The target is the tRNA threonylcarbamoyladenosine biosynthesis protein TsaE from the Parcubacteria group.

Target sequence: MNLGDNNTFEVLPRNLAARRRYVSWPLFHFSNREANATMCSSMETITLTTTSASATQKAAHILAEELGVRSLPAKGALVLALEGDLGGGKTTFTQGFAKGLGIKDKIASPTFVLMKIYKISGLNTHFERFVHIDAYRLDHPHELVHLGWRDLARDPHNIILVEWASKVKKLIPKEAVHIQFAFVDKKTRTITVKA

Starting minibinder sequence: MKTPKERYERRMGIILFNRHVHFIKLIFEDDPEVQEFLDEEEKKFEEFVRSGDSSITVKEYTEEFEKRNKEFMIRNKKEKERRGRR

Folding the sequences together gives this model.
Amino acid sequence: MNLGDNNTFEVLPRNLAARRRYVSWPLFHFSNREANATMCSSMETITLTTTSASATQKAAHILAEELGVRSLPAKGALVLALEGDLGGGKTTFTQGFAKGLGIKDKIASPTFVLMKIYKISGLNTHFERFVHIDAYRLDHPHELVHLGWRDLARDPHNIILVEWASKVKKLIPKEAVHIQFAFVDKKTRTITVKA
Amino acid sequence: MKTPKERYERRMGIILFNRHVHFIKLIFEDDPEVQEFLDEEEKKFEEFVRSGDSSITVKEYTEEFEKRNKEFMIRNKKEKERRGRR
Repeated sequence: MNLGDNNTFEVLPRNLAARRRYVSWPLFHFSNREANATMCSSMETITLTTTSASATQKAAHILAEELGVRSLPAKGALVLALEGDLGGGKTTFTQGFAKGLGIKDKIASPTFVLMKIYKISGLNTHFERFVHIDAYRLDHPHELVHLGWRDLARDPHNIILVEWASKVKKLIPKEAVHIQFAFVDKKTRTITVKA
Repeated sequence: MKTPKERYERRMGIILFNRHVHFIKLIFEDDPEVQEFLDEEEKKFEEFVRSGDSSITVKEYTEEFEKRNKEFMIRNKKEKERRGRR
């Protein structure tokens, strides 16, 4: 075995500005959506620990910039399926995510109206709309279909974020980005991103 | 001794570990204790990779890192709250 080949690991940057460029590399490989023949690659998973709402929002902001700028156009919408218990940070994450898309509107979960749509502007991206859905109060997934889910989900210009996505599991595309929130203690959460 | 698949998985694991750490560094860019902890964890990881240690996979190493990181974050927050009360 030749140990002298070019299989070297990356050297970490020493200054903050270089660290930011380095971190801006894609965190997840979206080829699972492009590789329609097999699902042979392992899902990539990142688990984060946050100790404040501000840290949760910062993580979401960075992810939104990566997904909004670096995602290649696909056949349908980019869907984020948020899961986890009440108080796990889903709405806090959504607020930071929307800010990362350049949305200036105040974001609150649309629990009673089910859905709100926001315009994405100010980014160099093919995405045009952010669709925020809260499935918490749904009795049947057909309610979401009645609101136009199928048209929204097949439009590649949409980013769709579904809170309580387990309630509408059958509607969530297989290539969706799954984000699991877990309560650890009063101020601490874990956020697991699976793409 | 290693198969092509094992070499590929090791390389991808190394890339993912480095990206994971850099993501955390960006989230906590204004917290020097977090930066110092992660700098030390990066040094440990580099030693693990350079040693050729195969007793655990890079994925297993990353899982242990995630446990240490979680414990550190909780401890670091408690220490900052203690200082803030003074």

All structures and binding effects described here are computed and have yet to be tested by experiment.

## R11E

R11E is predicted to strengthen binding relative to the starting design, and this mutant becomes the template for further changes. Binder R11, in helix 1, only grazes target N7, and the glutamate has no stable partner. The binder shifts on the target, but direct contacts do not explain the gain.

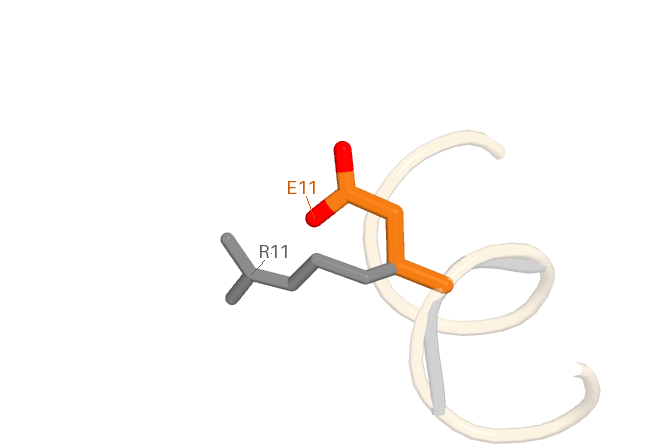
R11E, with the old binder overlaid on the new pose, the old side chain gray and the new one orange; target residues, blue in other close-ups, are too distant to appear. Throughout, dashed lines are the polar contacts of just the one model drawn; the text goes by what most predictions agree on, which may be fewer bonds.

## K77Y

The K77Y mutant is expected to be a much stronger binder and replaces the template. In binder helix 3, K77 rests against target T51 but puts a positive charge near target K187. Tyrosine keeps the T51 contact, lies against target D185 and K187, and hydrogen-bonds to D185. Relief of charge repulsion and added packing plausibly contribute, although the pose and the contacts of helix 1 also change.

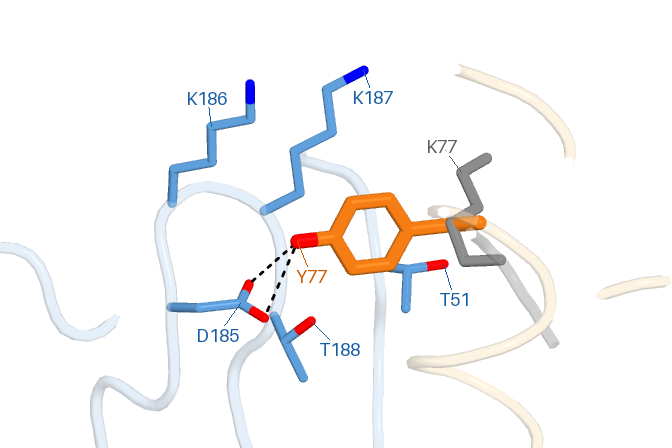
K77Y beside target T51, D185, K186, K187 and T188.

## E11F

E11F is predicted to be highly damaging, so E11 stays. Neither side chain holds a steady contact with the target, leaving no local explanation. The effect may be indirect: as the pose shifts, binder L16 and L26 lose target P26 and V23, respectively, and binder F23 trades target W25 for L27.

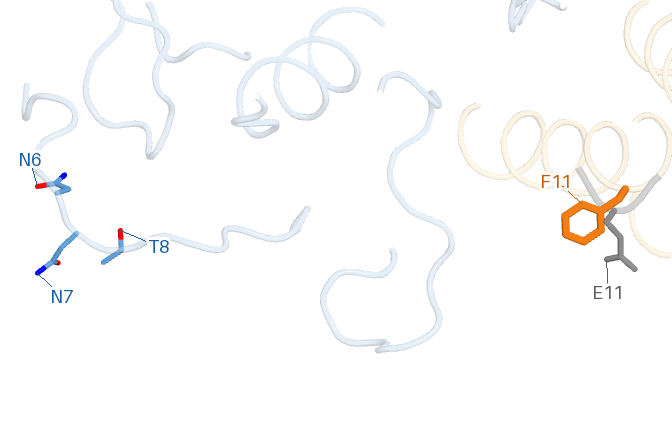
E11F with target N6, N7 and T8.

## I15L/M73F

I15L/M73F gives a much poorer predicted binder and is not retained. Binder I15, in helix 1, touches target F30, a nonpolar contact that leucine does not maintain. In helix 3, phenylalanine meets target T49 just as M73 does. The binder also moves, separating its M12 from target F30. Lost packing around F30 may matter, but neither change is tested alone.

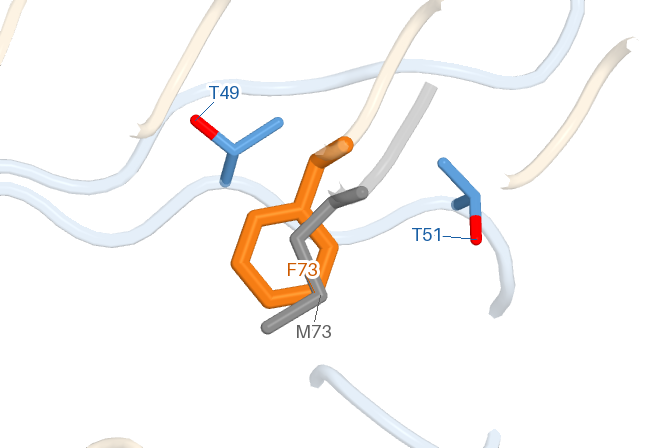
The M73F change of I15L/M73F, near target T49 and T51.

## H22Q

H22Q is predicted to be tolerated, with no clear benefit, and the template is unchanged. In binder helix 1, histidine only brushes target V23, and glutamine is similarly marginal against target R21. This fits a peripheral position where one polar side chain can replace another.

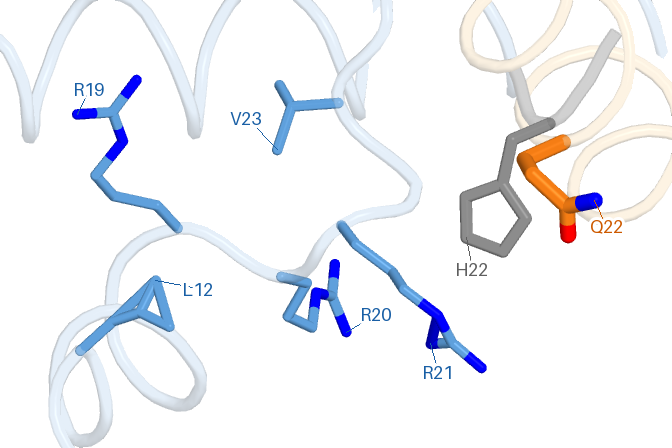
H22Q among target L12, R19, R20, R21 and V23.

## E81R

E81R is predicted to weaken binding sharply and is discarded. Binder E81, in helix 3, forms a salt bridge with target K187, whereas arginine finds no lasting contact. The pose shifts and helix 1 loses packing as well. The likely cause is the replacement of an attractive charge by a repulsive one, consistent with the gain on removing binder K77 from beside the same lysine.

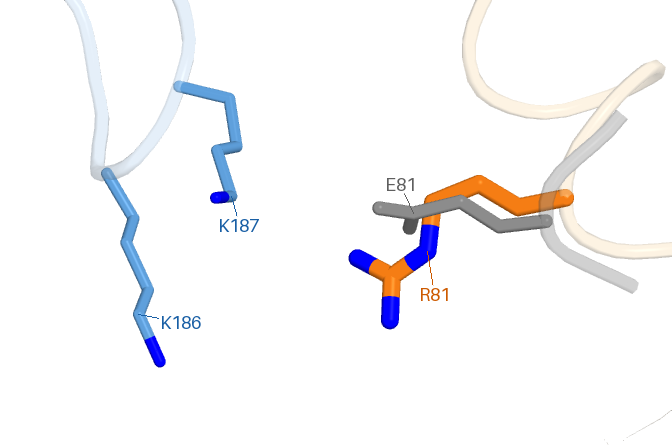
E81R next to target K186 and K187.

## F23L/F28Y

Together, F23L/F28Y are predicted to be advantageous, and both enter the template alongside R11E/K77Y. Binder F23, in helix 1, contacts target W25, L48, A59 and I62; the smaller leucine retains L48 and I62 in a shifted pose.

In the binder loop that follows, tyrosine preserves the contact of F28 with target A55 and adds hydrogen bonding to target T51, including its backbone. The new hydroxyl may anchor the edge of this nonpolar patch, though the gain cannot be assigned to either change alone.

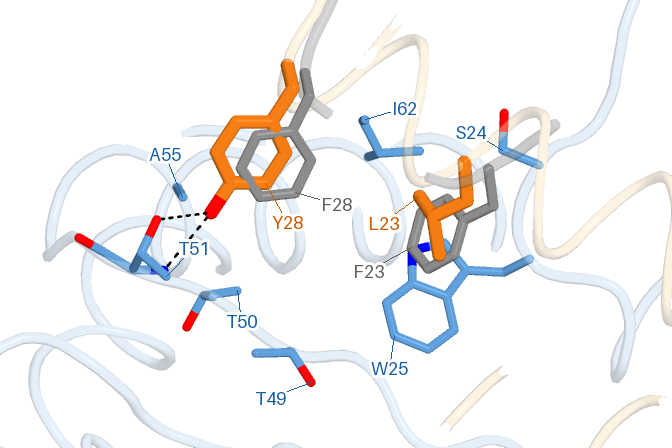
F23L/F28Y with target W25, T49, T50, T51, A55 and I62.

## R19K

With R19K, predicted binding is about the same, and the template keeps arginine. Binder R19, in helix 1, makes only glancing contact with target Y22, while lysine leans on target P26. Both side chains are long, flexible and positive, which probably makes the exchange easy to accommodate.

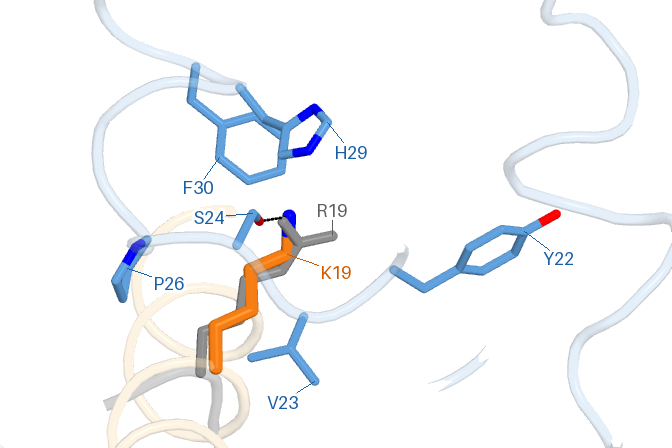
R19K near target Y22, V23, S24, P26, H29 and F30.

## Y77L

The Y77L mutant is expected to bind about as well as the template and is not adopted. Leucine still sits against target T51 and K187 but gives up the tyrosine's packing and hydrogen bond with target D185. That bond therefore appears dispensable. Across lysine, tyrosine and leucine, the simplest inference is that binder position 77 benefits from an uncharged side chain large enough to meet T51 and K187.

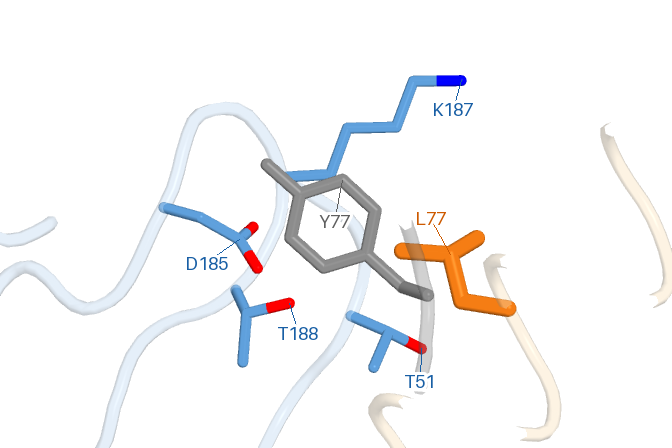
Y77L beside target T51, D185, K187 and T188.

## Y28R/K78Q

Y28R/K78Q is expected to be a far weaker binder, and neither change is kept. In the template, binder Y28 engages target T51 and A55, while K78 in helix 3 scarcely reaches target D185. The mutant cannot be placed reliably on the target, so its contacts are unknown. Loss of the tyrosine's ring and hydroxyl is a plausible cause, but a contribution from K78Q cannot be excluded.

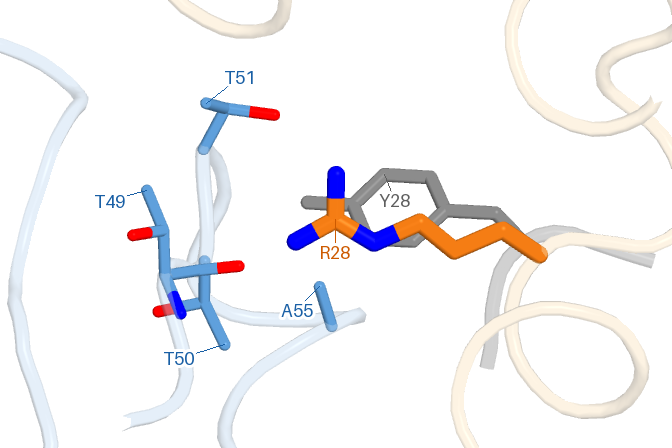
The Y28R change of Y28R/K78Q, overlaid on the template's pose, with target T49, T50, T51 and A55.

## H22Y

H22Y leaves predicted binding essentially unchanged, so histidine remains. In the current template, binder H22 lies against target Y22. The new tyrosine instead contacts target R19 and hydrogen-bonds to its backbone, and the shifted pose brings binder Y8 onto target M39. As with glutamine, position 22 seems permissive, and a new hydrogen bond need not yield a net gain.

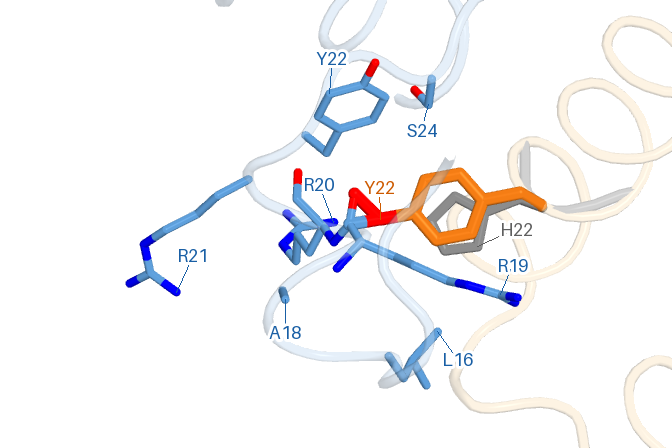
H22Y, with the old binder overlaid on the new pose, near target A18, R19, R20, R21 and Y22.

## R19Y

R19Y produces a far poorer predicted binder and is rejected. Whereas binder R19 hardly engages the target, tyrosine nestles against target I46, A59, I62 and L63 and hydrogen-bonds to the A59 backbone. These contacts, however, belong to a different pose. In the template, target I46, A59 and I62 are already covered by binder H20, I27, L23 and L26, so the tyrosine may compete for that surface and displace a better arrangement.

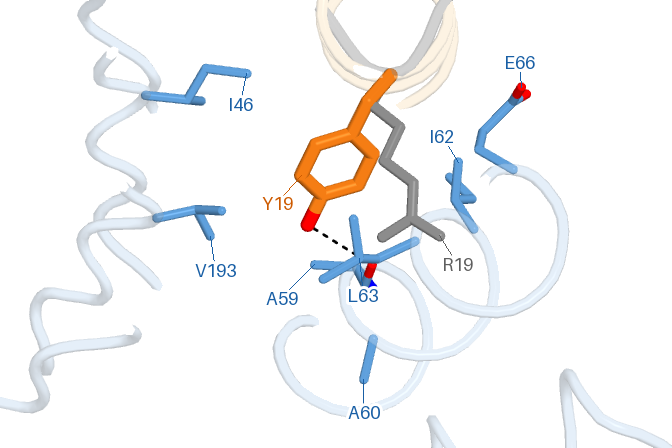
R19Y, with the old binder overlaid on the new pose, among target I46, A59, I62 and L63.

## I74V

I74V is predicted to be neutral and is not carried forward. In binder helix 3, both isoleucine and valine touch target T188, despite a shift in pose. The shorter branched side chain appears sufficient for this contact.

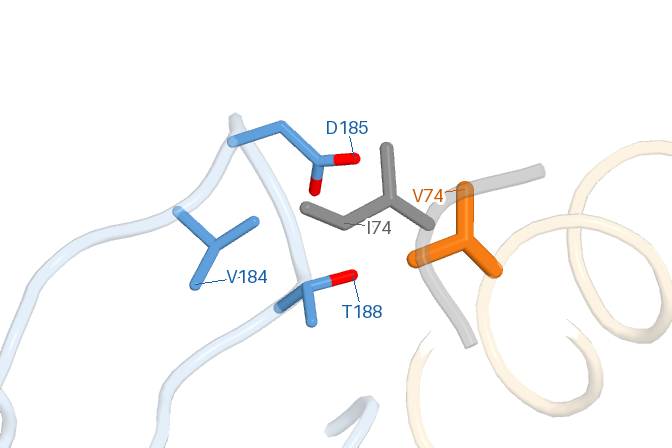
I74V facing target V184, D185 and T188.

## E29A

E29A is predicted to be tolerated, although the template retains glutamate. Alanine removes the salt bridge between binder loop residue E29 and target K58 and makes no stable contact of its own. Binder L16 and L23 also slip away from target E44 and L48, respectively. The contacts do not show why these losses cost so little, though salt bridges exposed to water often contribute only modestly.

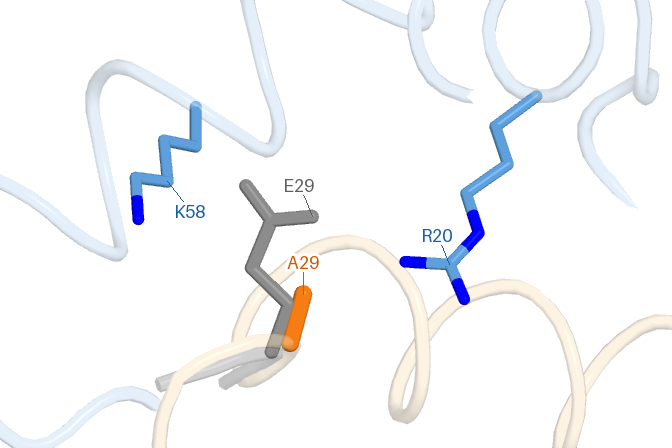
E29A with target R20 and K58.

## R19M/I24Q

R19M/I24Q is predicted to weaken binding greatly, and the template stands. In binder helix 1, R19 and I24 only skim target Y22 and L48, respectively. The mutant docks differently, with methionine against target I46 and L63 and glutamine against target M39. The resemblance to R19Y suggests that a more hydrophobic residue at position 19 draws the binder into a less favorable pose, although I24Q may share responsibility.

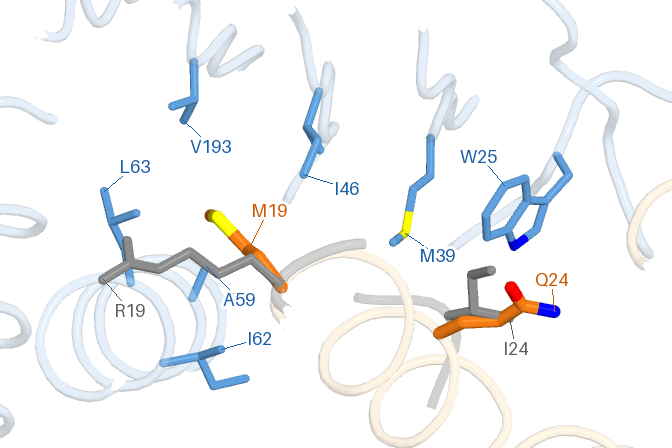
R19M/I24Q, with the old binder overlaid on the new pose, near target W25, M39, I46, A59, I62 and L63.

## Final design and target preferences

The best design is R11E/F23L/F28Y/K77Y. It is expected to be a much stronger binder than the starting design, and its interface is modelled with confidence.

Final sequence: MKTPKERYEREMGIILFNRHVHLIKLIYEDDPEVQEFLDEEEKKFEEFVRSGDSSITVKEYTEEFEKRNKEFMIRNYKEKERRGRR

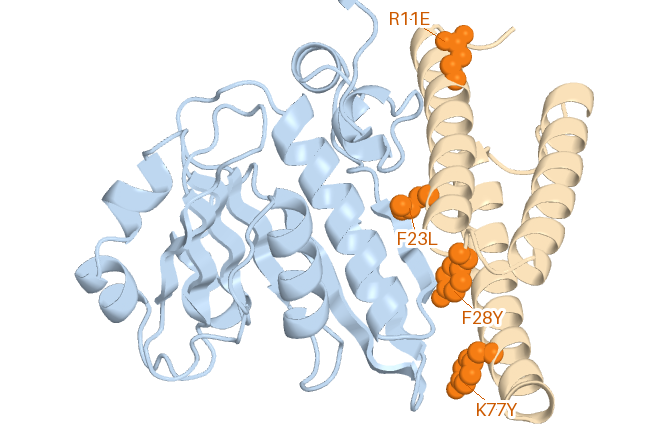
The final complex, with the target pale blue, the binder pale orange and the side chains of R11E/F23L/F28Y/K77Y as orange spheres.

The predictions favor a binder whose helix 1 covers target L48, A55, A59 and I62 with nonpolar side chains, here L23, L26 and I27. Beside this patch, binder Y28 supplies a ring for target A55 and hydrogen bonding to T51, although its benefit is seen only together with L23. Binder H20 and E66 hydrogen-bond to the backbone of target T47, and binder K70 lies across target T49, V184 and T190; these binder positions are not varied.

Near target K187, the predictions favor a sizeable uncharged residue at binder position 77, either tyrosine or leucine, and glutamate at 81. Isoleucine or valine serves at binder position 74. Glutamate is the best residue tried at 11, for reasons the contacts leave open, while 22 and 29 accept the changes tested.

The features to avoid in the binder are positive charge at 77 or 81, phenylalanine at 11, and tyrosine or possibly other hydrophobic residues at 19, where arginine or lysine preserves the modelled pose. I15L/M73F, Y28R/K78Q and R19M/I24Q are each predicted to be strongly damaging as pairs.